Recognition of a Thermotogaceae DUF4145 protein by a helical minibinder

A surface that mixes hydrocarbon with charges of both signs poses a chemical problem: a partner must cover the nonpolar groups without leaving polar ones buried and unpaired. The target here, a DUF4145 domain-containing protein from Thermotogaceae, presented such a surface across its loops and helices. All structures, gains, losses and neutral effects described here were estimated by computation rather than measured.

Target sequence: MKRGEKVLSFVKFEKELESAYRERLAAVKRPEETGDVFIEFAIKFLSRVNPAITKDHSDQIVFEPESEDGYRLSPQLEQILGNEVLTKSDLPAILKRMALNAAHRRKSLLSNTERTDLFRLQERPDQR

Starting binder sequence: HPPPTLAEAEARLQELREYQQEAKEMLADVQEAEREWEEEGGGDEELKEQIEAGYKIVEHLSQSRAAAYEQAQRDYEAAKRRAQQ

Here is the predicted structure of the unmutated complex.
Amino acid sequence: MKRGEKVLSFVKFEKELESAYRERLAAVKRPEETGDVFIEFAIKFLSRVNPAITKDHSDQIVFEPESEDGYRLSPQLEQILGNEVLTKSDLPAILKRMALNAAHRRKSLLSNTERTDLFRLQERPDQR
Amino acid sequence: HPPPTLAEAEARLQELREYQQEAKEMLADVQEAEREWEEEGGGDEELKEQIEAGYKIVEHLSQSRAAAYEQAQRDYEAAKRRAQQ
């Protein structure tokens, strides 16, 4: 028996979404849009795990890019998923990876916005 | 939120049929882990606990899939009646 491996893993659902998720995160232009992409894909992932979860639950996932885990779920959504899924599966780690990827993209976009603002200030004409 | 159209309700039913097959595959994974645990003498208590949790997870997900399928059938019948007006 392989040590450390979970008996059930949701990684295959993560892998199915990975390419599209990375592409969508790369395509956003504004830092605030990274959370919307994360929530959209988190719902897609969670719907694969439990089909009672739908787009109507989007407001029950909070993107928290400054936190350690990067996200938070409502108590209602946690109830739908169930205690064993939340404590005995790799689902929380998968969501954390997705949230931190979005948080890293958000941070990159914030840095680029600051550089763009500096270039605009340097381009102002001299009024002398 | 507006109720589903007939096409959306049909697509949902097909999606849930596919999810039922995935639930069977998850159950098979837990059963394979249990067979391996037994073949190795059944002494790994941490693996036993993960197998037990796996069965509970699969049961919970199967109940949720069945409930979702029943709701999708009701939505399909309602969408079919709306389309016949």

The 85-residue minibinder met the target with two helices. Each design was made from, and compared with, the best one so far, called the parent.

1. A53W+G54I enlarged neighbors in the binder's second helix, where A53 rested against target K88 and G54 grazed target L8. The pair was predicted to weaken binding greatly. No reliable arrangement of the complex emerged. The added bulk may have kept the helix from seating, although neither substitution was tested alone.

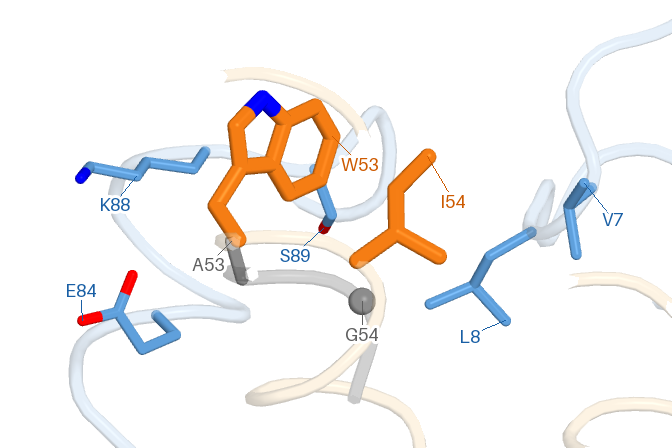
A53W+G54I near target V7, L8, E84, K88 and S89, with old side chains gray, new ones orange and target residues blue. Only one of the repeated predictions is pictured each time, with dashes for its possible hydrogen bonds; the description keeps to bonds found in a majority of the models.

2. H1F changed the binder's first residue, in a loop that only just reached target D56. The substitution was predicted to be neutral and was not kept. Phenylalanine lay against D56, but a nonpolar ring probably had little to offer a carboxylate.

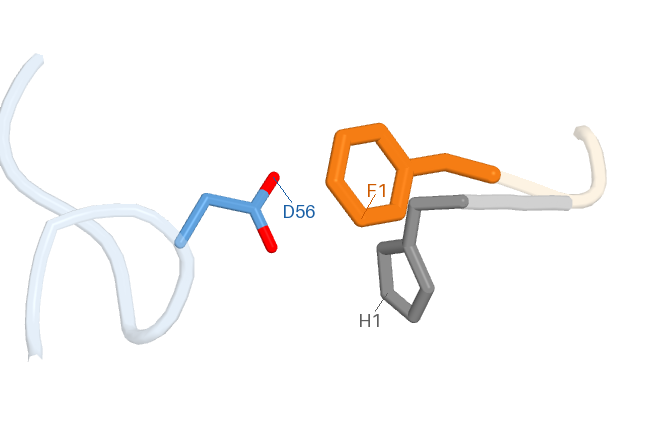
H1F beside target D56.

3. V30W replaced a first-helix valine that touched target V7 and L8. Predicted binding was essentially unchanged, and the parent stayed. Tryptophan contacted target K6 and L8, while binder R12 and Y19 lost contact with target P51, and binder E25 lost its salt bridge to target K12. Gains and losses may have cancelled.

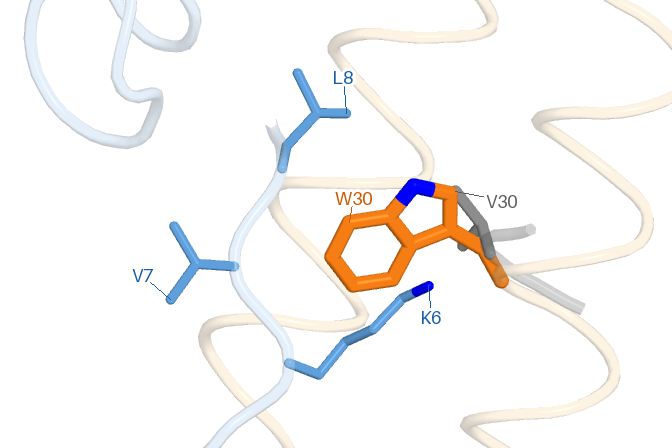
V30W with target K6, V7 and L8.

4. E25R+H60D altered both helices: binder E25 had paired with target K12, and binder H60 had hydrogen-bonded to the backbone of target I80 and L81. This design was expected to be a weaker binder. R25 now faced the positive K12, and D60 lay near the negative target E84. Either repulsion, or the lost bonds, could have outweighed a new salt bridge between binder E49 and target K88.

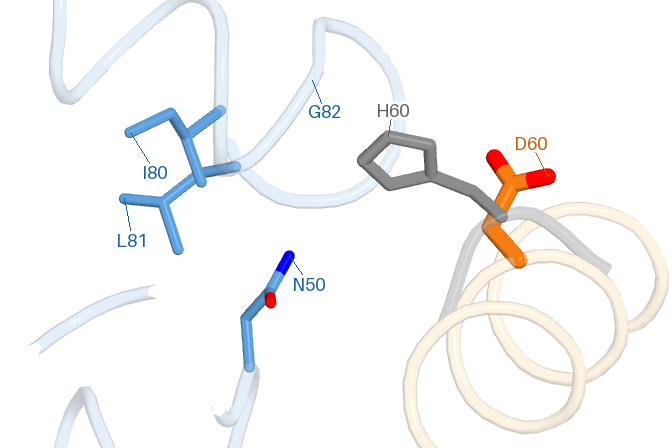
H60D with target N50, I80, L81 and G82.

5. A53L+A68L lengthened second-helix alanines that touched target K88 and P51, respectively. The combination was predicted to be deleterious. Both contacts survived, with L53 also reaching target E84 and L68 target A52, but binder I57 lost its contact with E84. L53 may have crowded out this neighbor, though the two substitutions were not separated.

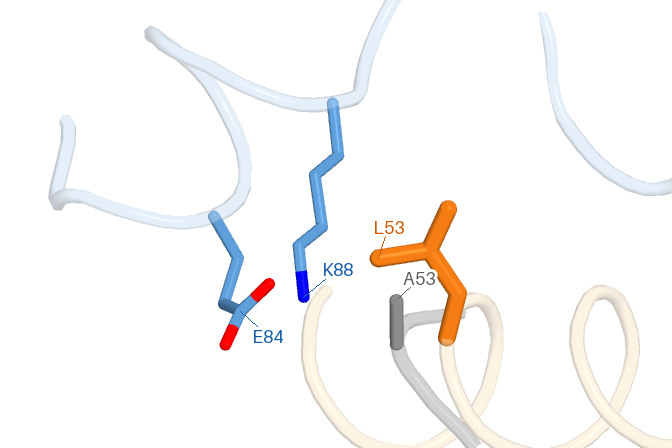
A53L with target E84 and K88.

6. Q20M+S64D changed a first-helix glutamine with no persistent target contact and a second-helix serine hydrogen-bonded to target N50. Together they were predicted to strengthen binding, and this design became the parent. M20 remained out of contact, whereas D64 kept the hydrogen bond and also pressed against N50. Binder L61 lost touch with N50, and binder E25 with target K12. A carboxylate may have suited the asparagine amide, but methionine, which favors helices, could also have contributed.

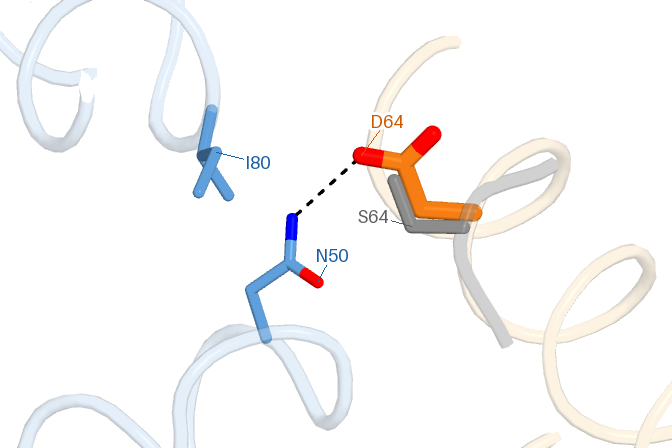
S64D with target N50 and I80.

7. A68V enlarged the second-helix alanine lying against target P51. It was predicted to be beneficial and was carried forward. Valine covered both P51 and target A52, while binder M26 gained contact with target F13 and binder L61 with target N50. A modestly larger nonpolar group probably fitted this loop better. Leucine had reached the same residues in design 5, where A53L may have masked any benefit.

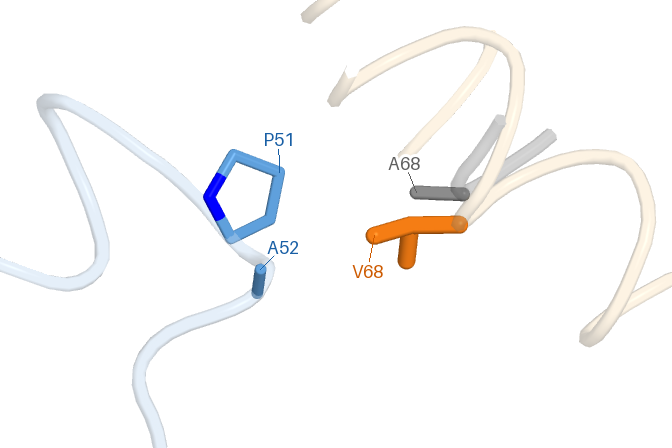
A68V with target P51 and A52.

8. H60S removed the second-helix imidazole that bonded to the backbone of target I80 and L81. The change was predicted to diminish binding. Serine made no lasting target contact, binder L61 withdrew from target V49 and N50, and binder M26 left target F13. The hydroxyl was probably held too close to its own helix to bridge the gap.

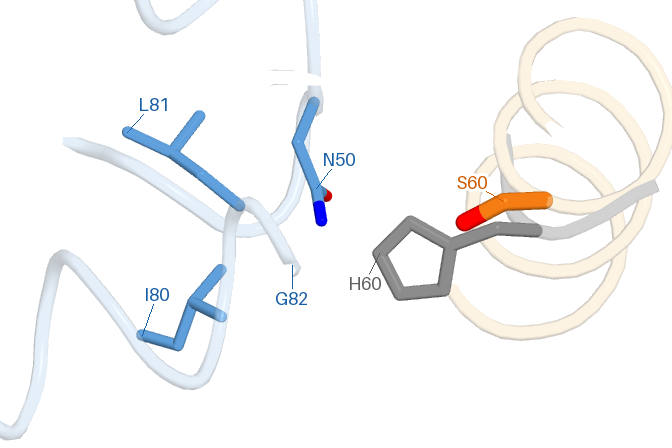
H60S with target N50, I80, L81 and G82.

9. A53E placed an acid where the binder's alanine met target K88. The result was expected to be a much weaker binder. Glutamate kept that contact and even formed a salt bridge with K88, so the contacts did not explain the loss. Since every design that enlarged position 53 fared worse, limited room was a plausible cause.

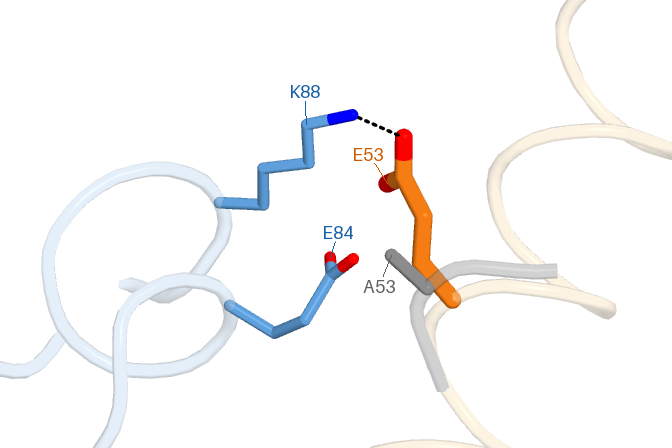
A53E with target E84 and K88.

10. K56Y replaced a second-helix lysine that lay along target E84 and formed a salt bridge with it. Binding was predicted to weaken sharply. Tyrosine still touched E84 but could not pair with its charge, suggesting that the ionic interaction mattered more than contact alone.

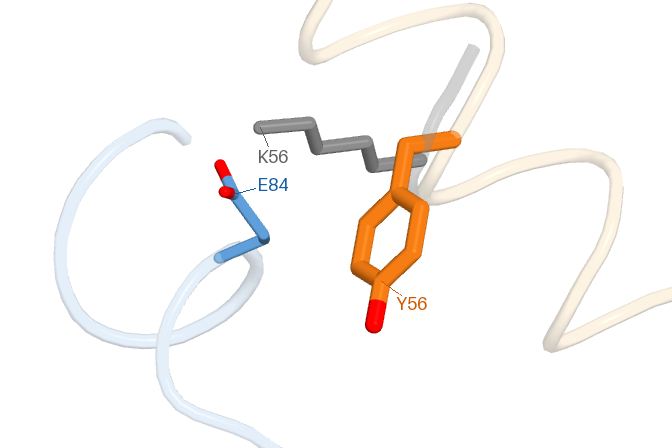
K56Y beside target E84.

11. H60V put a branched hydrocarbon in place of the binder histidine bonded to the target's I80 and L81 backbone. It was predicted to be strongly deleterious. Like serine, valine found no steady partner, and a new hydrogen bond from binder E36 to the backbone of target M1 did not compensate. The position apparently required both reach and hydrogen-bonding ability.

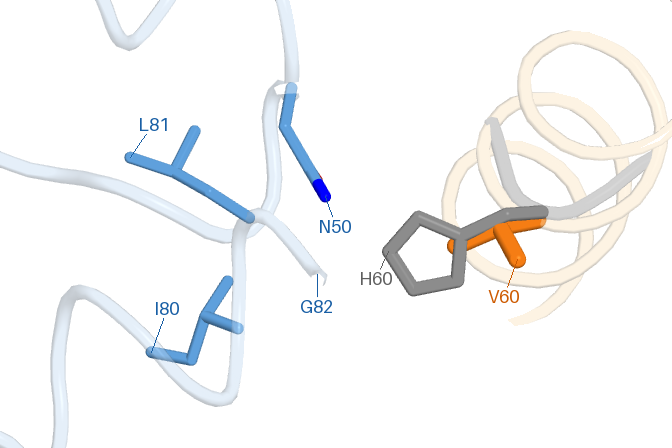
H60V with target N50, I80, L81 and G82.

12. E22W+Q50L replaced a first-helix glutamate paired with target R48 and a second-helix glutamine resting on target V7. The substitutions were predicted to diminish binding greatly. W22 spread over target K12, F13 and R48, and L50 met target L8 and K88 instead of V7. The salt bridge to R48 disappeared, as did a hydrogen bond from binder R65 to that residue's backbone. Nonpolar contact may have been a poor exchange for these bonds, but the share of each substitution was unresolved.

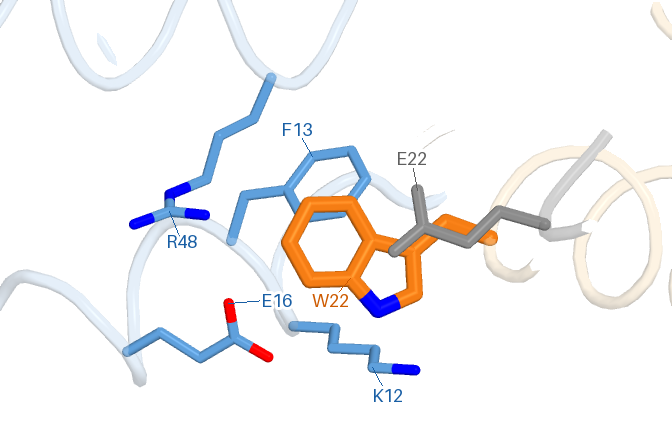
E22W with target K12, F13, E16 and R48.

13. E70A shortened a second-helix glutamate that had no regular contact with the target. Its predicted effect was neutral, so the parent was retained. Alanine likewise stayed clear of the target, which probably explained the indifference.

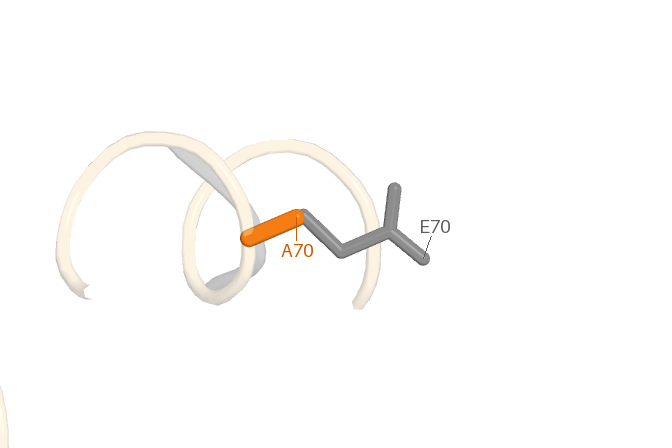
E70A, with no target residue close enough to be drawn.

14. V30I+D64L changed the first-helix valine on target V7 and L8 and the second-helix aspartate bonded to target N50. A far weaker binder was expected from this pair. I30 touched only V7, and L64 merely brushed N50. Binder H60 also lost its bonds to the target backbone. Because position 30 had tolerated tryptophan, the missing polar group at 64 was the likelier cause, although it was not isolated.

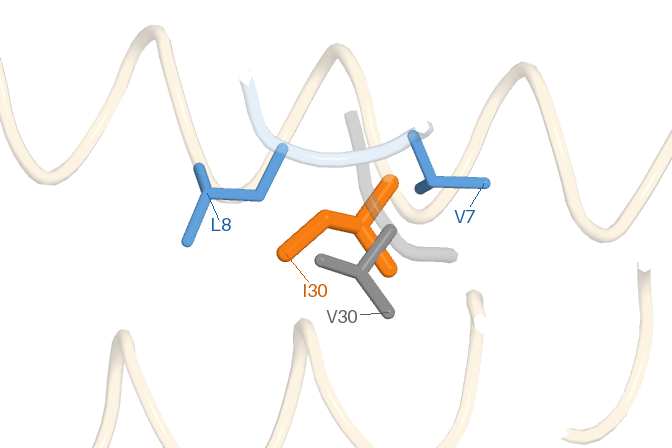
V30I with target V7 and L8.

15. L61V shortened a second-helix leucine nestled among target F10, V49 and N50. This was predicted to weaken binding severely. Valine retained only a glancing contact with V49. Binder M26 lost target F13, and binder R65 lost a hydrogen bond to the V49 backbone. The shorter side chain probably left a hydrophobic space underfilled.

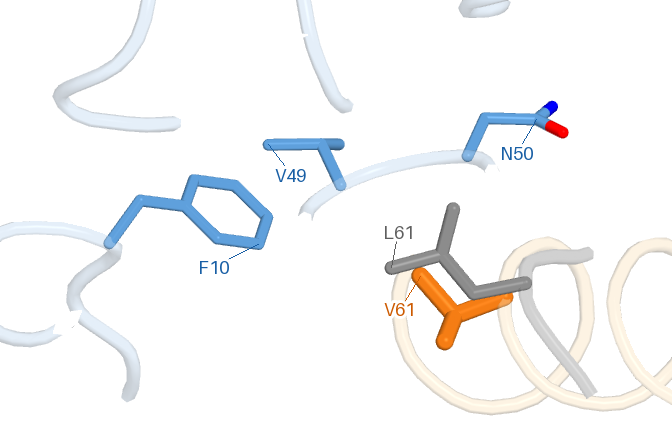
L61V with target F10, V49 and N50.

16. A23L enlarged a first-helix alanine that lacked any consistent target contact. The substitution was predicted to boost binding and was kept. Leucine made no steady contact either, but binder Y19 shifted from target R48 to V49, touching it and bonding to its backbone, and binder E22 gained a salt bridge to target K12. Meanwhile, binder H60 lost its bond to target L81, and binder L61 its contact with target F10. Leucine may have acted indirectly, by adjusting how the binder's helices sat together.

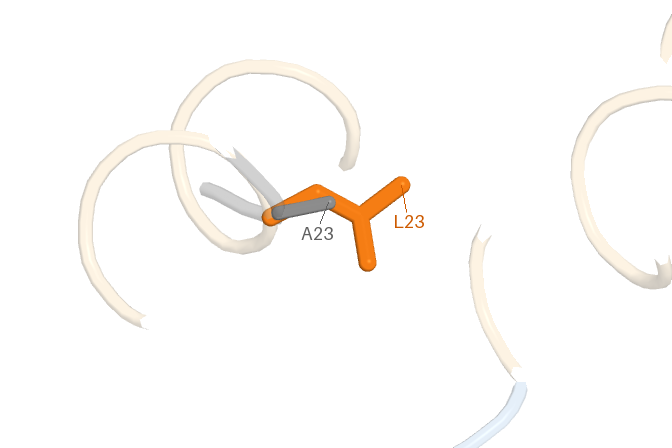
A23L, with no target residue near enough to be shown.

The best design overall carried Q20M+A23L+S64D+A68V. It was expected to be a much stronger binder than the starting design, and its interface was modelled with confidence.

Final binder sequence: HPPPTLAEAEARLQELREYMQELKEMLADVQEAEREWEEEGGGDEELKEQIEAGYKIVEHLSQDRAAVYEQAQRDYEAAKRRAQQ

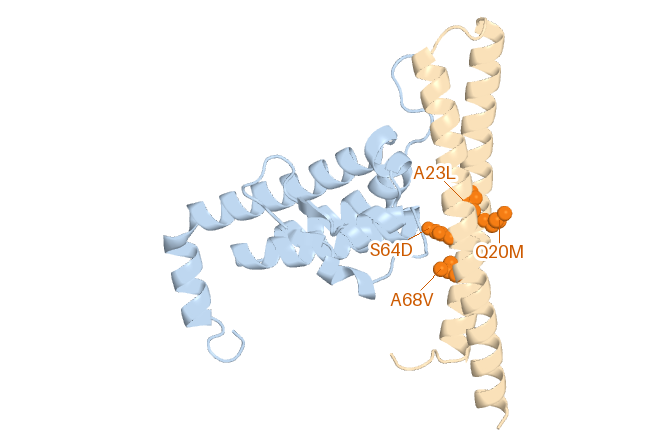
The final complex, with the target pale blue, the binder pale orange and side chains that differ from the start as orange spheres.

The predictions favored a binder that combined fitted nonpolar contacts with specific polar partners. On the first helix, M26 and V30 covered the target patch formed by V7, L8, F10 and F13, while Y19 met target V49 and P51. On the second, I57 lay against target L8 and V85, position 61 favored leucine's length, and position 68 favored valine over alanine against target P51 and A52. The clearest polar preferences were lysine at binder position 56, opposite target E84, and histidine at 60, reaching the target's I80 backbone. Aspartate at 64, facing target N50, and glutamate at 22, facing target R48, were supported only by paired substitutions, as was methionine at 20. Leucine at 23 was favored without steady target contact.

The predictions argued against enlarging binder A53, shortening H60 or L61, setting like charges face to face, and trading established polar bonds for hydrophobic bulk. An added contact, even a salt bridge, was not in itself a sign of stronger predicted binding.